Biochemist: Which surface does this nanobody cover on its target, the molybdopterin synthase sulfur carrier subunit of Candidatus Aeolococcus gillhamiae?

The target sequence is MTGSAPPLEIRVLLFGMLRERLHAARLCIHEPVATVSELWDVVTTGRPDVATTRGSVRCACNLEYCQWDAPLTNGDEVAFMPPVCGG

The starting nanobody is EVQLVESGGGLVQPGGSLRLSCAASGRTFNVYRMGWYRQAPGKGRELVAGIDVARDETGYADSVKGRFTISRDNAKNTLYLQMNSLRPEDTAVYYCAFLGVRRGGEVIHLTLYWGQGTLVTVSS

Predicted complex (target, then binder):
């Protein structure tokens, strides 16, 4: 019997400097995360230099831009998109 | 089952020091990254220090650079945070987190383990 919320399976896509600095383009997260913000915390654990860039990053859930407090559903695909190259 | 237990929190005057420890026990897993988060009353959770295990690199939030030092022992089952020159704004509950990893082809599978937190209060 689990005493906590069940984990979600979330696919994460990383672009630009996030892909480069986190050394991954695609991640599969199996965690009890409720929001995009919590997912970001998982993805950036151990990299505070990346975590602090959140303010310049846009997020999308299932190909639609979303807010950081957007709720997650099992099977969602979340993209983190830093500013475009050259800027 | 993986368990993380923090210790070392307490009350300290501004300018003082504390050393936090986080002991990991239970099932063996491959560690991808480790980190210390903090959450002050009424504020969001902030990642303040981290270790990227695969690259043997450490990183810090700007607010703690030069004052905090993250480290681990050779057995890799204990994580530390040395906090020096503490300020009232460092008051928070501090949480350790271990990010476990399993690779499946091109996809990296991540699992995050959290400790229960240890309170640090910086006050005169």
């Amino acid at each position: 019997m689990t005493g906590s919320a069940p984990p979600l399976e979330i696919r994460v896509l990383l672009f630009g400097m996030l892909r480069e600095r986190l050394h991954a383009a695609r991640l599969c997260i199996h965690e009890p995360v409720a929001t995009v913000s919590e997912l970001w915390d998982v993805v950036t654990t151990g990299r505070p230099d990346v975590a602090t860039t959140r303010g310049s990053v846009r997020c999308a859930c299932n190909l639609e831009y979303c807010q950081w407090d957007a709720p997650l559903t099992n099977g969602d695909e979340v993209a983190f998109m830093p500013p475009v190259c050259g800027g | 089952e993986v368990q993380l237990v923090e210790s070392g929190g307490g009350l300290v005057q501004p300018g003082g020091s504390l050393r936090l420890s986080c002991a990991a026990s239970g099932r063996t897993f491959n560690v991808y990254r480790m980190g210390w988060y903090r959450q002050a009353p009424g504020k969001g959770r902030e990642l303040v220090a981290g270790i990227d295990v695969a690259r043997d690199e450490t990183g810090y939030a700007d607010s703690v650079k030069g004052r905090f030092t993250i480290s681990r022992d050779n057995a890799k089952n204990t994580l530390y945070l040395q906090m020096n020159s503490l300020r009232p704004e460092d008051t928070a509950v501090y949480y350790c987190a271990f990010l476990g990893v399993r690779r499946g082809g091109e996809v990296i599978h991540l699992t995050l383990y959290w400790g229960q937190g240890t309170l640090v209060t910086v006050s005169s």

Structural biologist: It covers a strand, Arg26 to Glu31, and the helix and loop around Thr45. Numbering is sequential along each chain, rather than by an antibody scheme. All structures and outcomes here are computed predictions, untested by experiment.

Biochemist: Which way does predicted binding move if we swap the binder's Arg33 to Glu and Leu112 to His?

Structural biologist: Sharply downward, with no reliable pose. Arg33 in CDR1 hydrogen-bonds to the target's Val43 and Thr45 backbone, which Glu cannot mimic. Leu112 in CDR3 also gives up its greasy side chain, so either swap could be responsible.

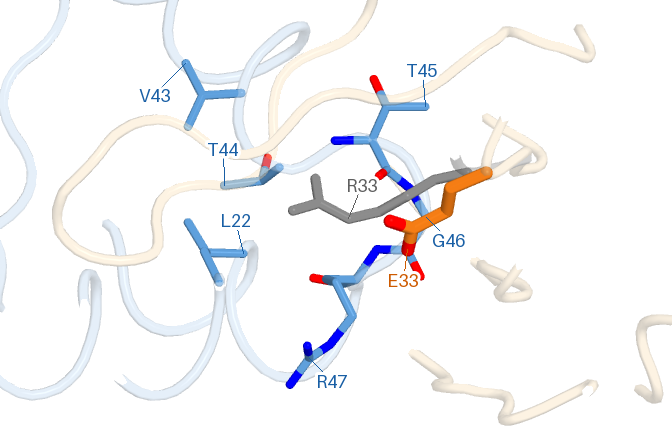
Arg33 to Glu, overlaid on the earlier pose near Val43 and Thr45, with old side chain gray, new orange and target blue. These views use one predicted model apiece and draw its polar contacts as dashes; some don't hold up in repeat predictions, and the text doesn't count them.

Biochemist: Is Ile51 to Val, Leu99 to Ser, Val107 to Met and Leu110 to Gly a predicted gain or loss?

Structural biologist: A loss, and the pose is uncertain. Leu99 rests on the target's Thr45, and Leu110 on its Leu27 and Ile29. Shrinking both plausibly strips away hydrophobic packing.

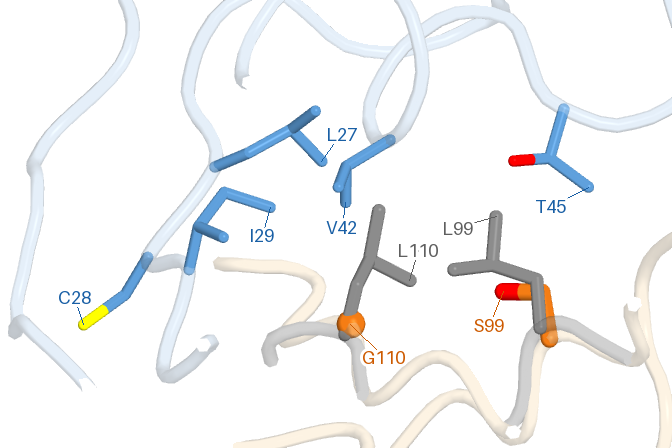
Leu110 to Gly and Leu99 to Ser, with target Leu27, Ile29 and Thr45.

Biochemist: Do Thr111 to Tyr and Leu112 to Ser tend to improve or spoil modelled binding?

Structural biologist: They improve it, making this the current lead. Thr111 only grazes the target's Glu31, whereas Tyr lays its ring against His30, which binder His109 now also engages. Ser112 keeps the backbone bond to target Glu31 but leaves Thr45. Binder Arg45 gains a salt bridge to target Asp41.

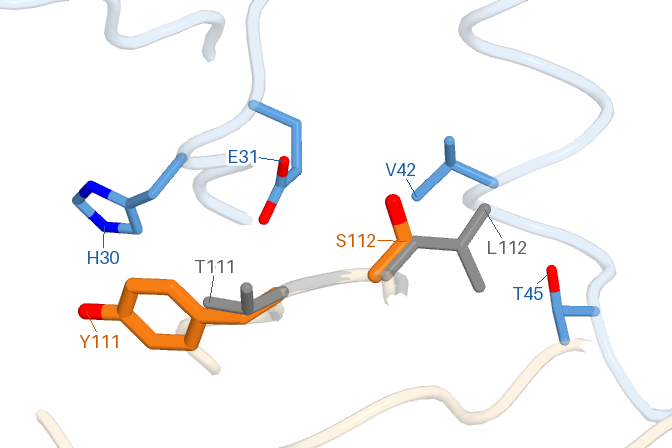
Thr111 to Tyr and Leu112 to Ser, with target His30, Glu31 and Thr45.

Biochemist: Do Leu110 to His and Ser112 to His give better predicted affinity than the current lead?

Structural biologist: No, poorer. His112 adds a hydrogen bond to target Thr45, and His110 keeps leucine's contacts, but binder residue 108 loses its backbone bond to target Arg26. A polar ring may suit the target's greasy Leu27 and Ile29 poorly.

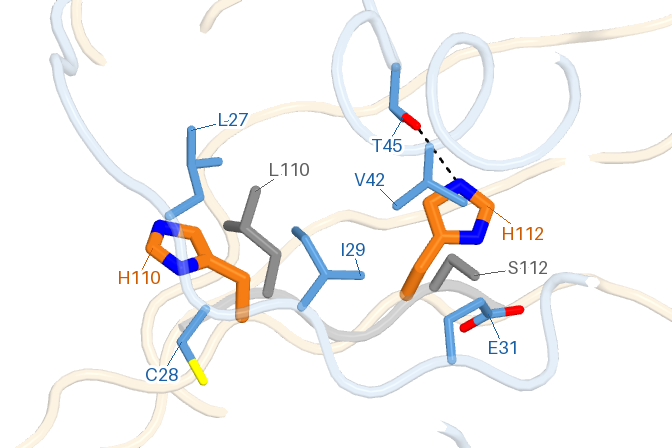
Leu110 to His and Ser112 to His, with target Leu27, Ile29 and Thr45.

Biochemist: True or false: Gly50 to Met, Arg55 to Gly, Leu99 to Trp and Tyr111 to Asn weaken predicted binding.

Structural biologist: True, greatly, and no dependable pose emerges. The swaps remove Arg55's hydrogen bond to target His23 and Tyr111's ring from target His30, while the bulky Met and Trp may crowd the interface.

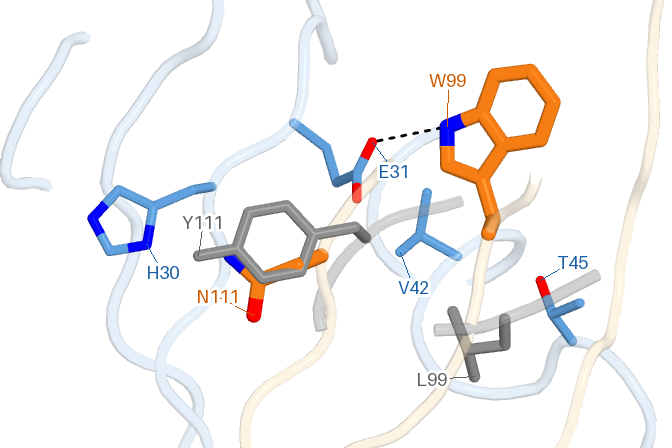
Leu99 to Trp and Tyr111 to Asn, with target His30 and Thr45.

Biochemist: Where does modelled binding go with Tyr32 to His and Leu110 to Ile?

Structural biologist: Downward. Position 32 loses a faint touch on target Leu22, while Ile110 keeps all of leucine's partners. The contacts leave this drop largely unexplained.

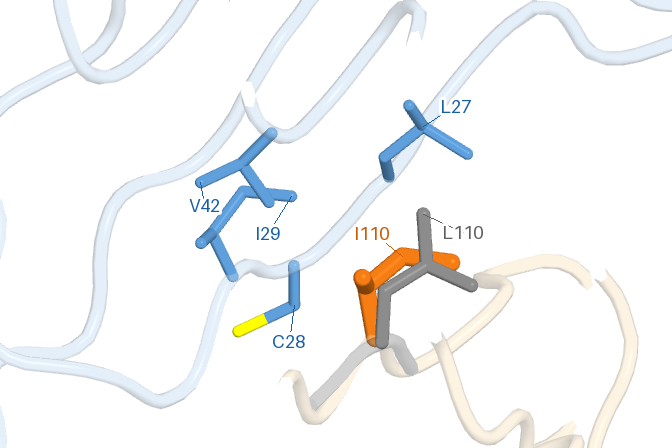
Leu110 to Ile, with target Leu27 and Ile29.

Biochemist: Gain or loss for Asp56 to Asn, Ile108 to Val, Tyr111 to Thr and Ser112 to Val?

Structural biologist: A large predicted loss. The shorter Val108 keeps its backbone bonds but no longer reaches target Ala24, and Thr111 abandons target His30. The salt bridge to target Asp41 also goes. Position 56 makes no lasting contact either way.

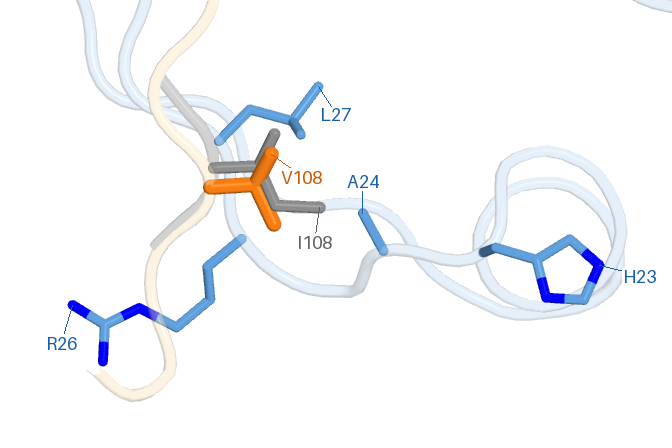
Ile108 to Val, with target Ala24, Arg26 and Leu27.

Biochemist: Does a step with Tyr32 to Phe, Arg33 to Leu, Asp52 to Asn and His109 to Asn help or harm?

Structural biologist: It badly harms predicted binding, leaving no trustworthy pose. Leu33 cannot make arginine's side-chain hydrogen bonds, and neutral Asn52 cannot keep the salt bridge to target Arg47. The blame cannot be divided among four swaps.

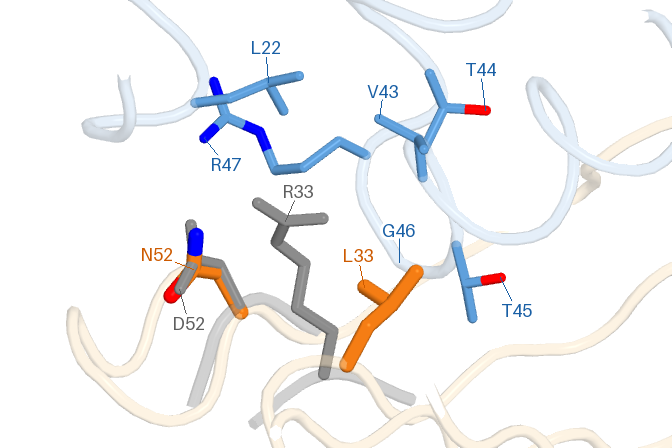
Arg33 to Leu and Asp52 to Asn, overlaid on the earlier pose near target Thr45 and Arg47.

Biochemist: Is affinity expected to rise with Ile51 to Tyr and Arg55 to Thr?

Structural biologist: No, it falls steeply. Position 51 only brushes target Gly46 before and after. Thr55 in CDR2 seems too short to keep arginine's hydrogen bond and packing with target His23, and the bridge to target Asp41 disappears too.

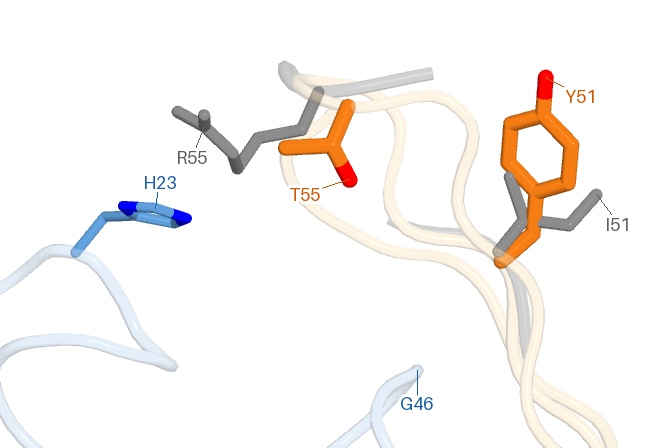
Arg55 to Thr and Ile51 to Tyr, with target His23 and Gly46.

Biochemist: True or false: with Glu106 to Asp and Ile108 to Leu, the modelled binder holds less tightly.

Structural biologist: False; it is predicted to hold more tightly and becomes the current lead. Glu106 scarcely meets target Arg26 in the previous lead, whereas Asp forms a salt bridge. Leu108 retains isoleucine's packing on target Ala24 and Leu27. The bridge is the visible gain, though neither swap is tested alone.

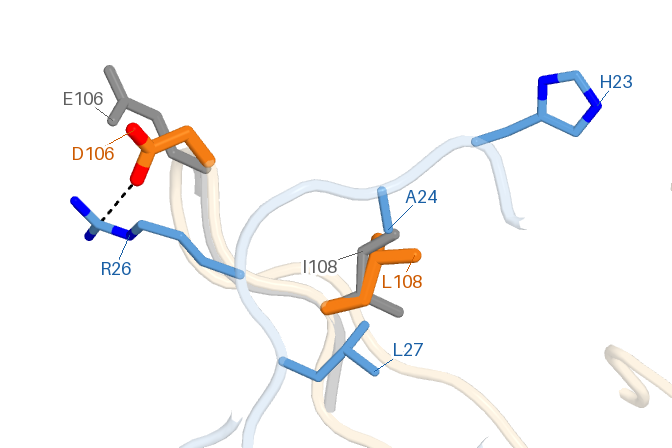
Ile108 to Leu and Glu106 to Asp, with target Ala24, Arg26 and Leu27.

Biochemist: Which way does the prediction move with Arg33 to Asn, Asp52 to Glu, Gly59 to Asp and Ser112 to Leu?

Structural biologist: Upward, so all four carry into the current lead. Asn33 still hydrogen-bonds to the target's Thr45 backbone, and removes a positive charge beside its Arg47. Asp59 packs against target Pro48 and Asp49 despite the like charge, and Leu112 regains target Thr45. Binder Tyr32 now bonds to the target backbone at Leu22. Together these apparently outweigh the lost salt bridges to target Arg47 and Asp41.

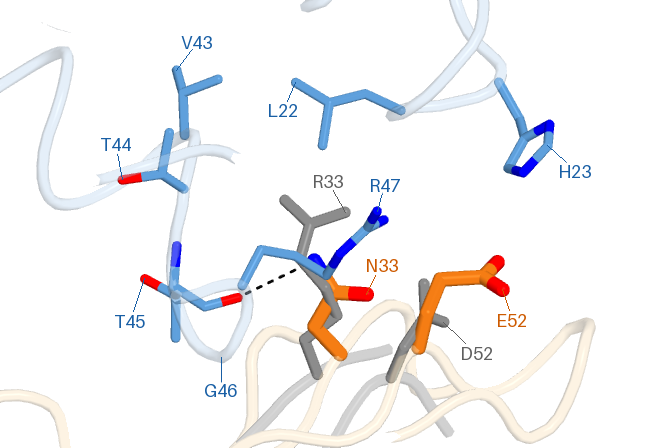
Arg33 to Asn and Asp52 to Glu, with target His23, Thr45 and Arg47.

Biochemist: Are Gly50 to Ala, Asp59 to Ser, Asp106 to Glu and Leu110 to Phe a gain or a loss?

Structural biologist: A heavy predicted loss. Ser59 retreats from target Pro48 and Asp49, and Glu106 drops the bridge to target Arg26. Phe110 keeps the same partners, though perhaps with a poorer fit. Ala50's new packing on target Gly46 and Glu52's bridge to target Arg47 do not compensate.

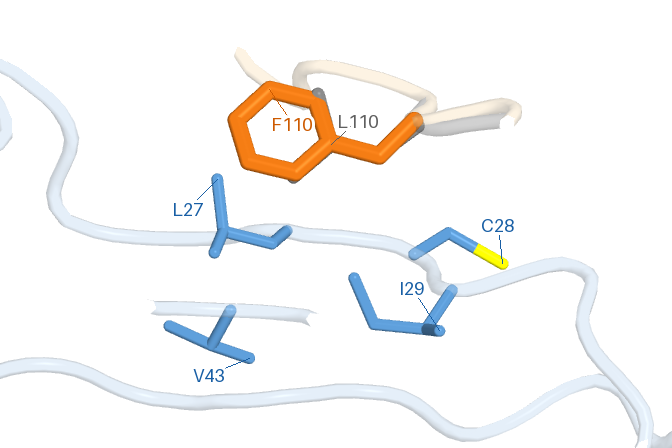
Leu110 to Phe, with target Leu27, Ile29 and Val43.

Biochemist: Do Asp59 to Gly, Gly104 to Ser, Asp106 to Glu and Tyr111 to Thr improve or spoil things?

Structural biologist: They spoil modelled binding severely. Here Glu106 keeps its salt bridge, and position 104 stays clear of the target. The likelier cost is lost packing, at position 59 against target Pro48 and Asp49, and at 111 against target His30.

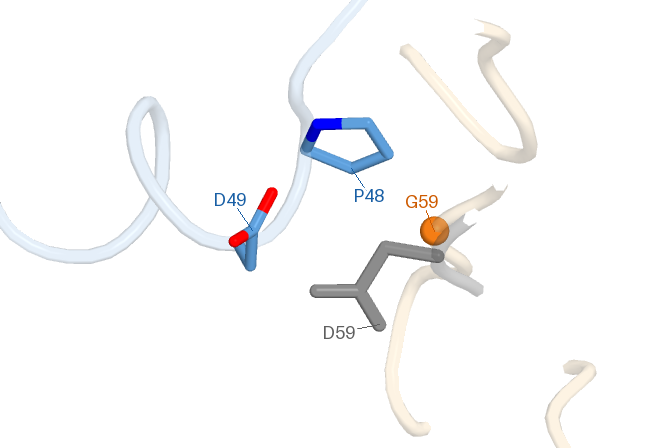
Asp59 to Gly, with target Pro48 and Asp49.

Biochemist: Do Ile51 to Asp and Asp59 to Phe beat the current lead on computed affinity?

Structural biologist: No, it is far poorer. Phe59 keeps its neighbours and adds target Arg47, but binder Asn33 loses that residue, and binder Tyr37 loses its bond to target Gly46. Ile51 usually faces the nanobody's core, so a charge there might unsettle the fold.

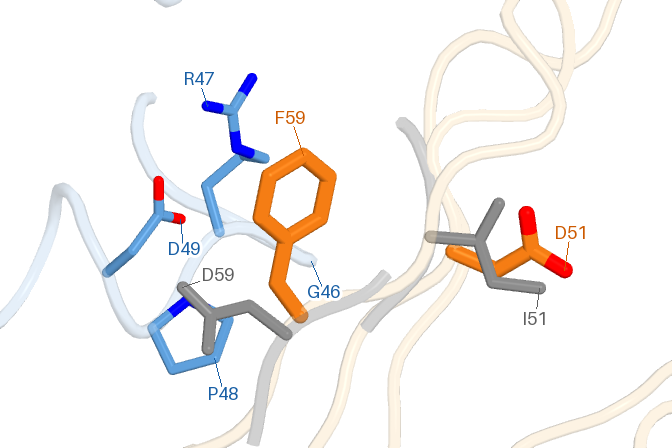
Asp59 to Phe and Ile51 to Asp, with target Gly46 through Asp49.

Biochemist: True or false: Leu99 to Arg and Leu108 to Thr loosen predicted binding.

Structural biologist: True, by a wide margin, and the pose shifts. Arg99 adds a hydrogen bond to target Thr45, but binder Asn33 loses its own. Thr108, like Val earlier, misses target Ala24, suggesting that this position needs a longer hydrophobic side chain.

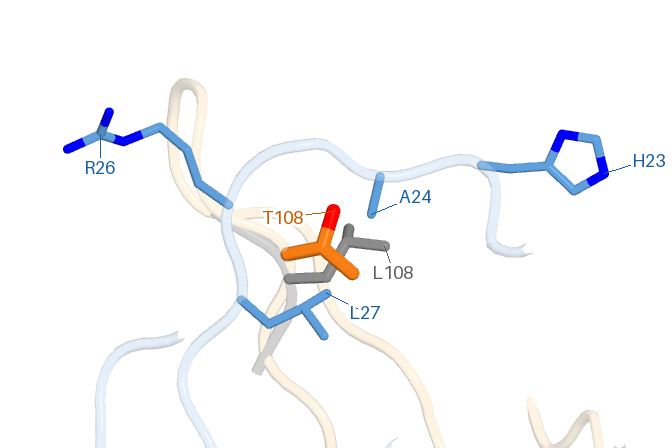
Leu108 to Thr, with target Ala24, Arg26 and Leu27.

Biochemist: Where does computed binding go with Tyr32 to Leu, Gly50 to Thr, Arg55 to Thr and Tyr111 to His?

Structural biologist: Far down, without a credible pose. The swaps replace the side chains that meet the target's Leu22, His23 and His30, and add bulk near its Gly46. Any of these could matter.

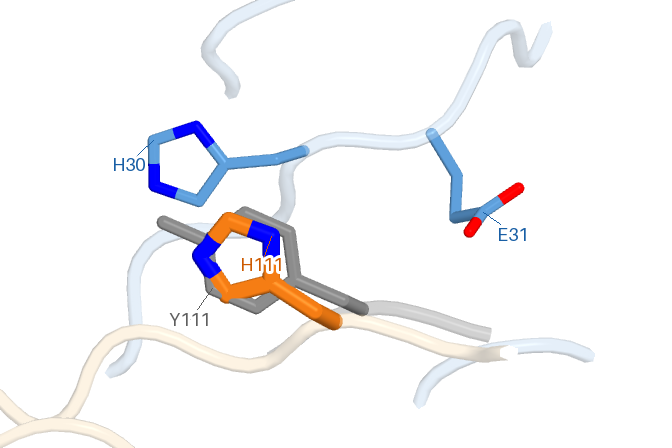
Tyr111 to His, with target His30 and Glu31.

Biochemist: Which design comes out best overall?

Structural biologist: The one carrying Asn33, Glu52, Asp59, Asp106, Leu108 and Tyr111, with position 112 back at Leu. It is predicted to bind far better than the start, with a confidently modelled interface.

Its sequence is EVQLVESGGGLVQPGGSLRLSCAASGRTFNVYNMGWYRQAPGKGRELVAGIEVARDETDYADSVKGRFTISRDNAKNTLYLQMNSLRPEDTAVYYCAFLGVRRGGDVLHLYLYWGQGTLVTVSS

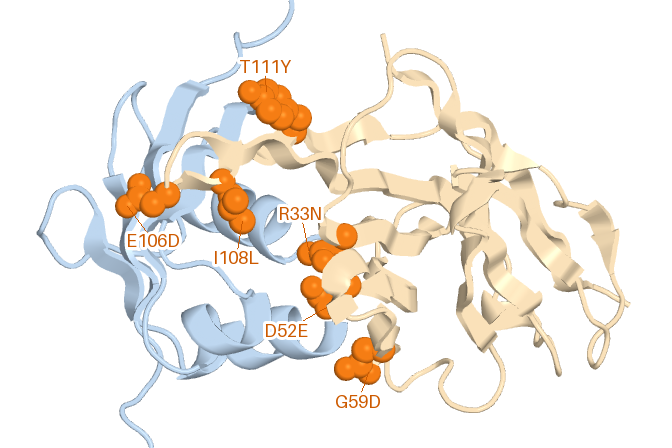
The final complex, target pale blue and binder pale orange, with side chains that differ from the start as orange spheres.

Biochemist: So what does this target want from a binder?

Structural biologist: The predictions favor a CDR3 that pairs backbone to backbone with the target strand through binder positions 108, 110 and 112. Leucines at 108 and 110 cover the target's Ala24, Leu27 and Ile29, and those at 99 and 112 cover its Thr45. Around them, the favored design has Tyr111 against target His30, Asp106 at target Arg26, Arg55 reaching target His23, Asp59 on target Pro48, and a hydrogen-bond donor at 33 for the target's Thr45 backbone.

The predictions discourage shortening residue 55, 108 or 111, replacing Leu99 or Leu110, and enlarging Gly50. Since every step combines swaps, each of these preferences is an inference.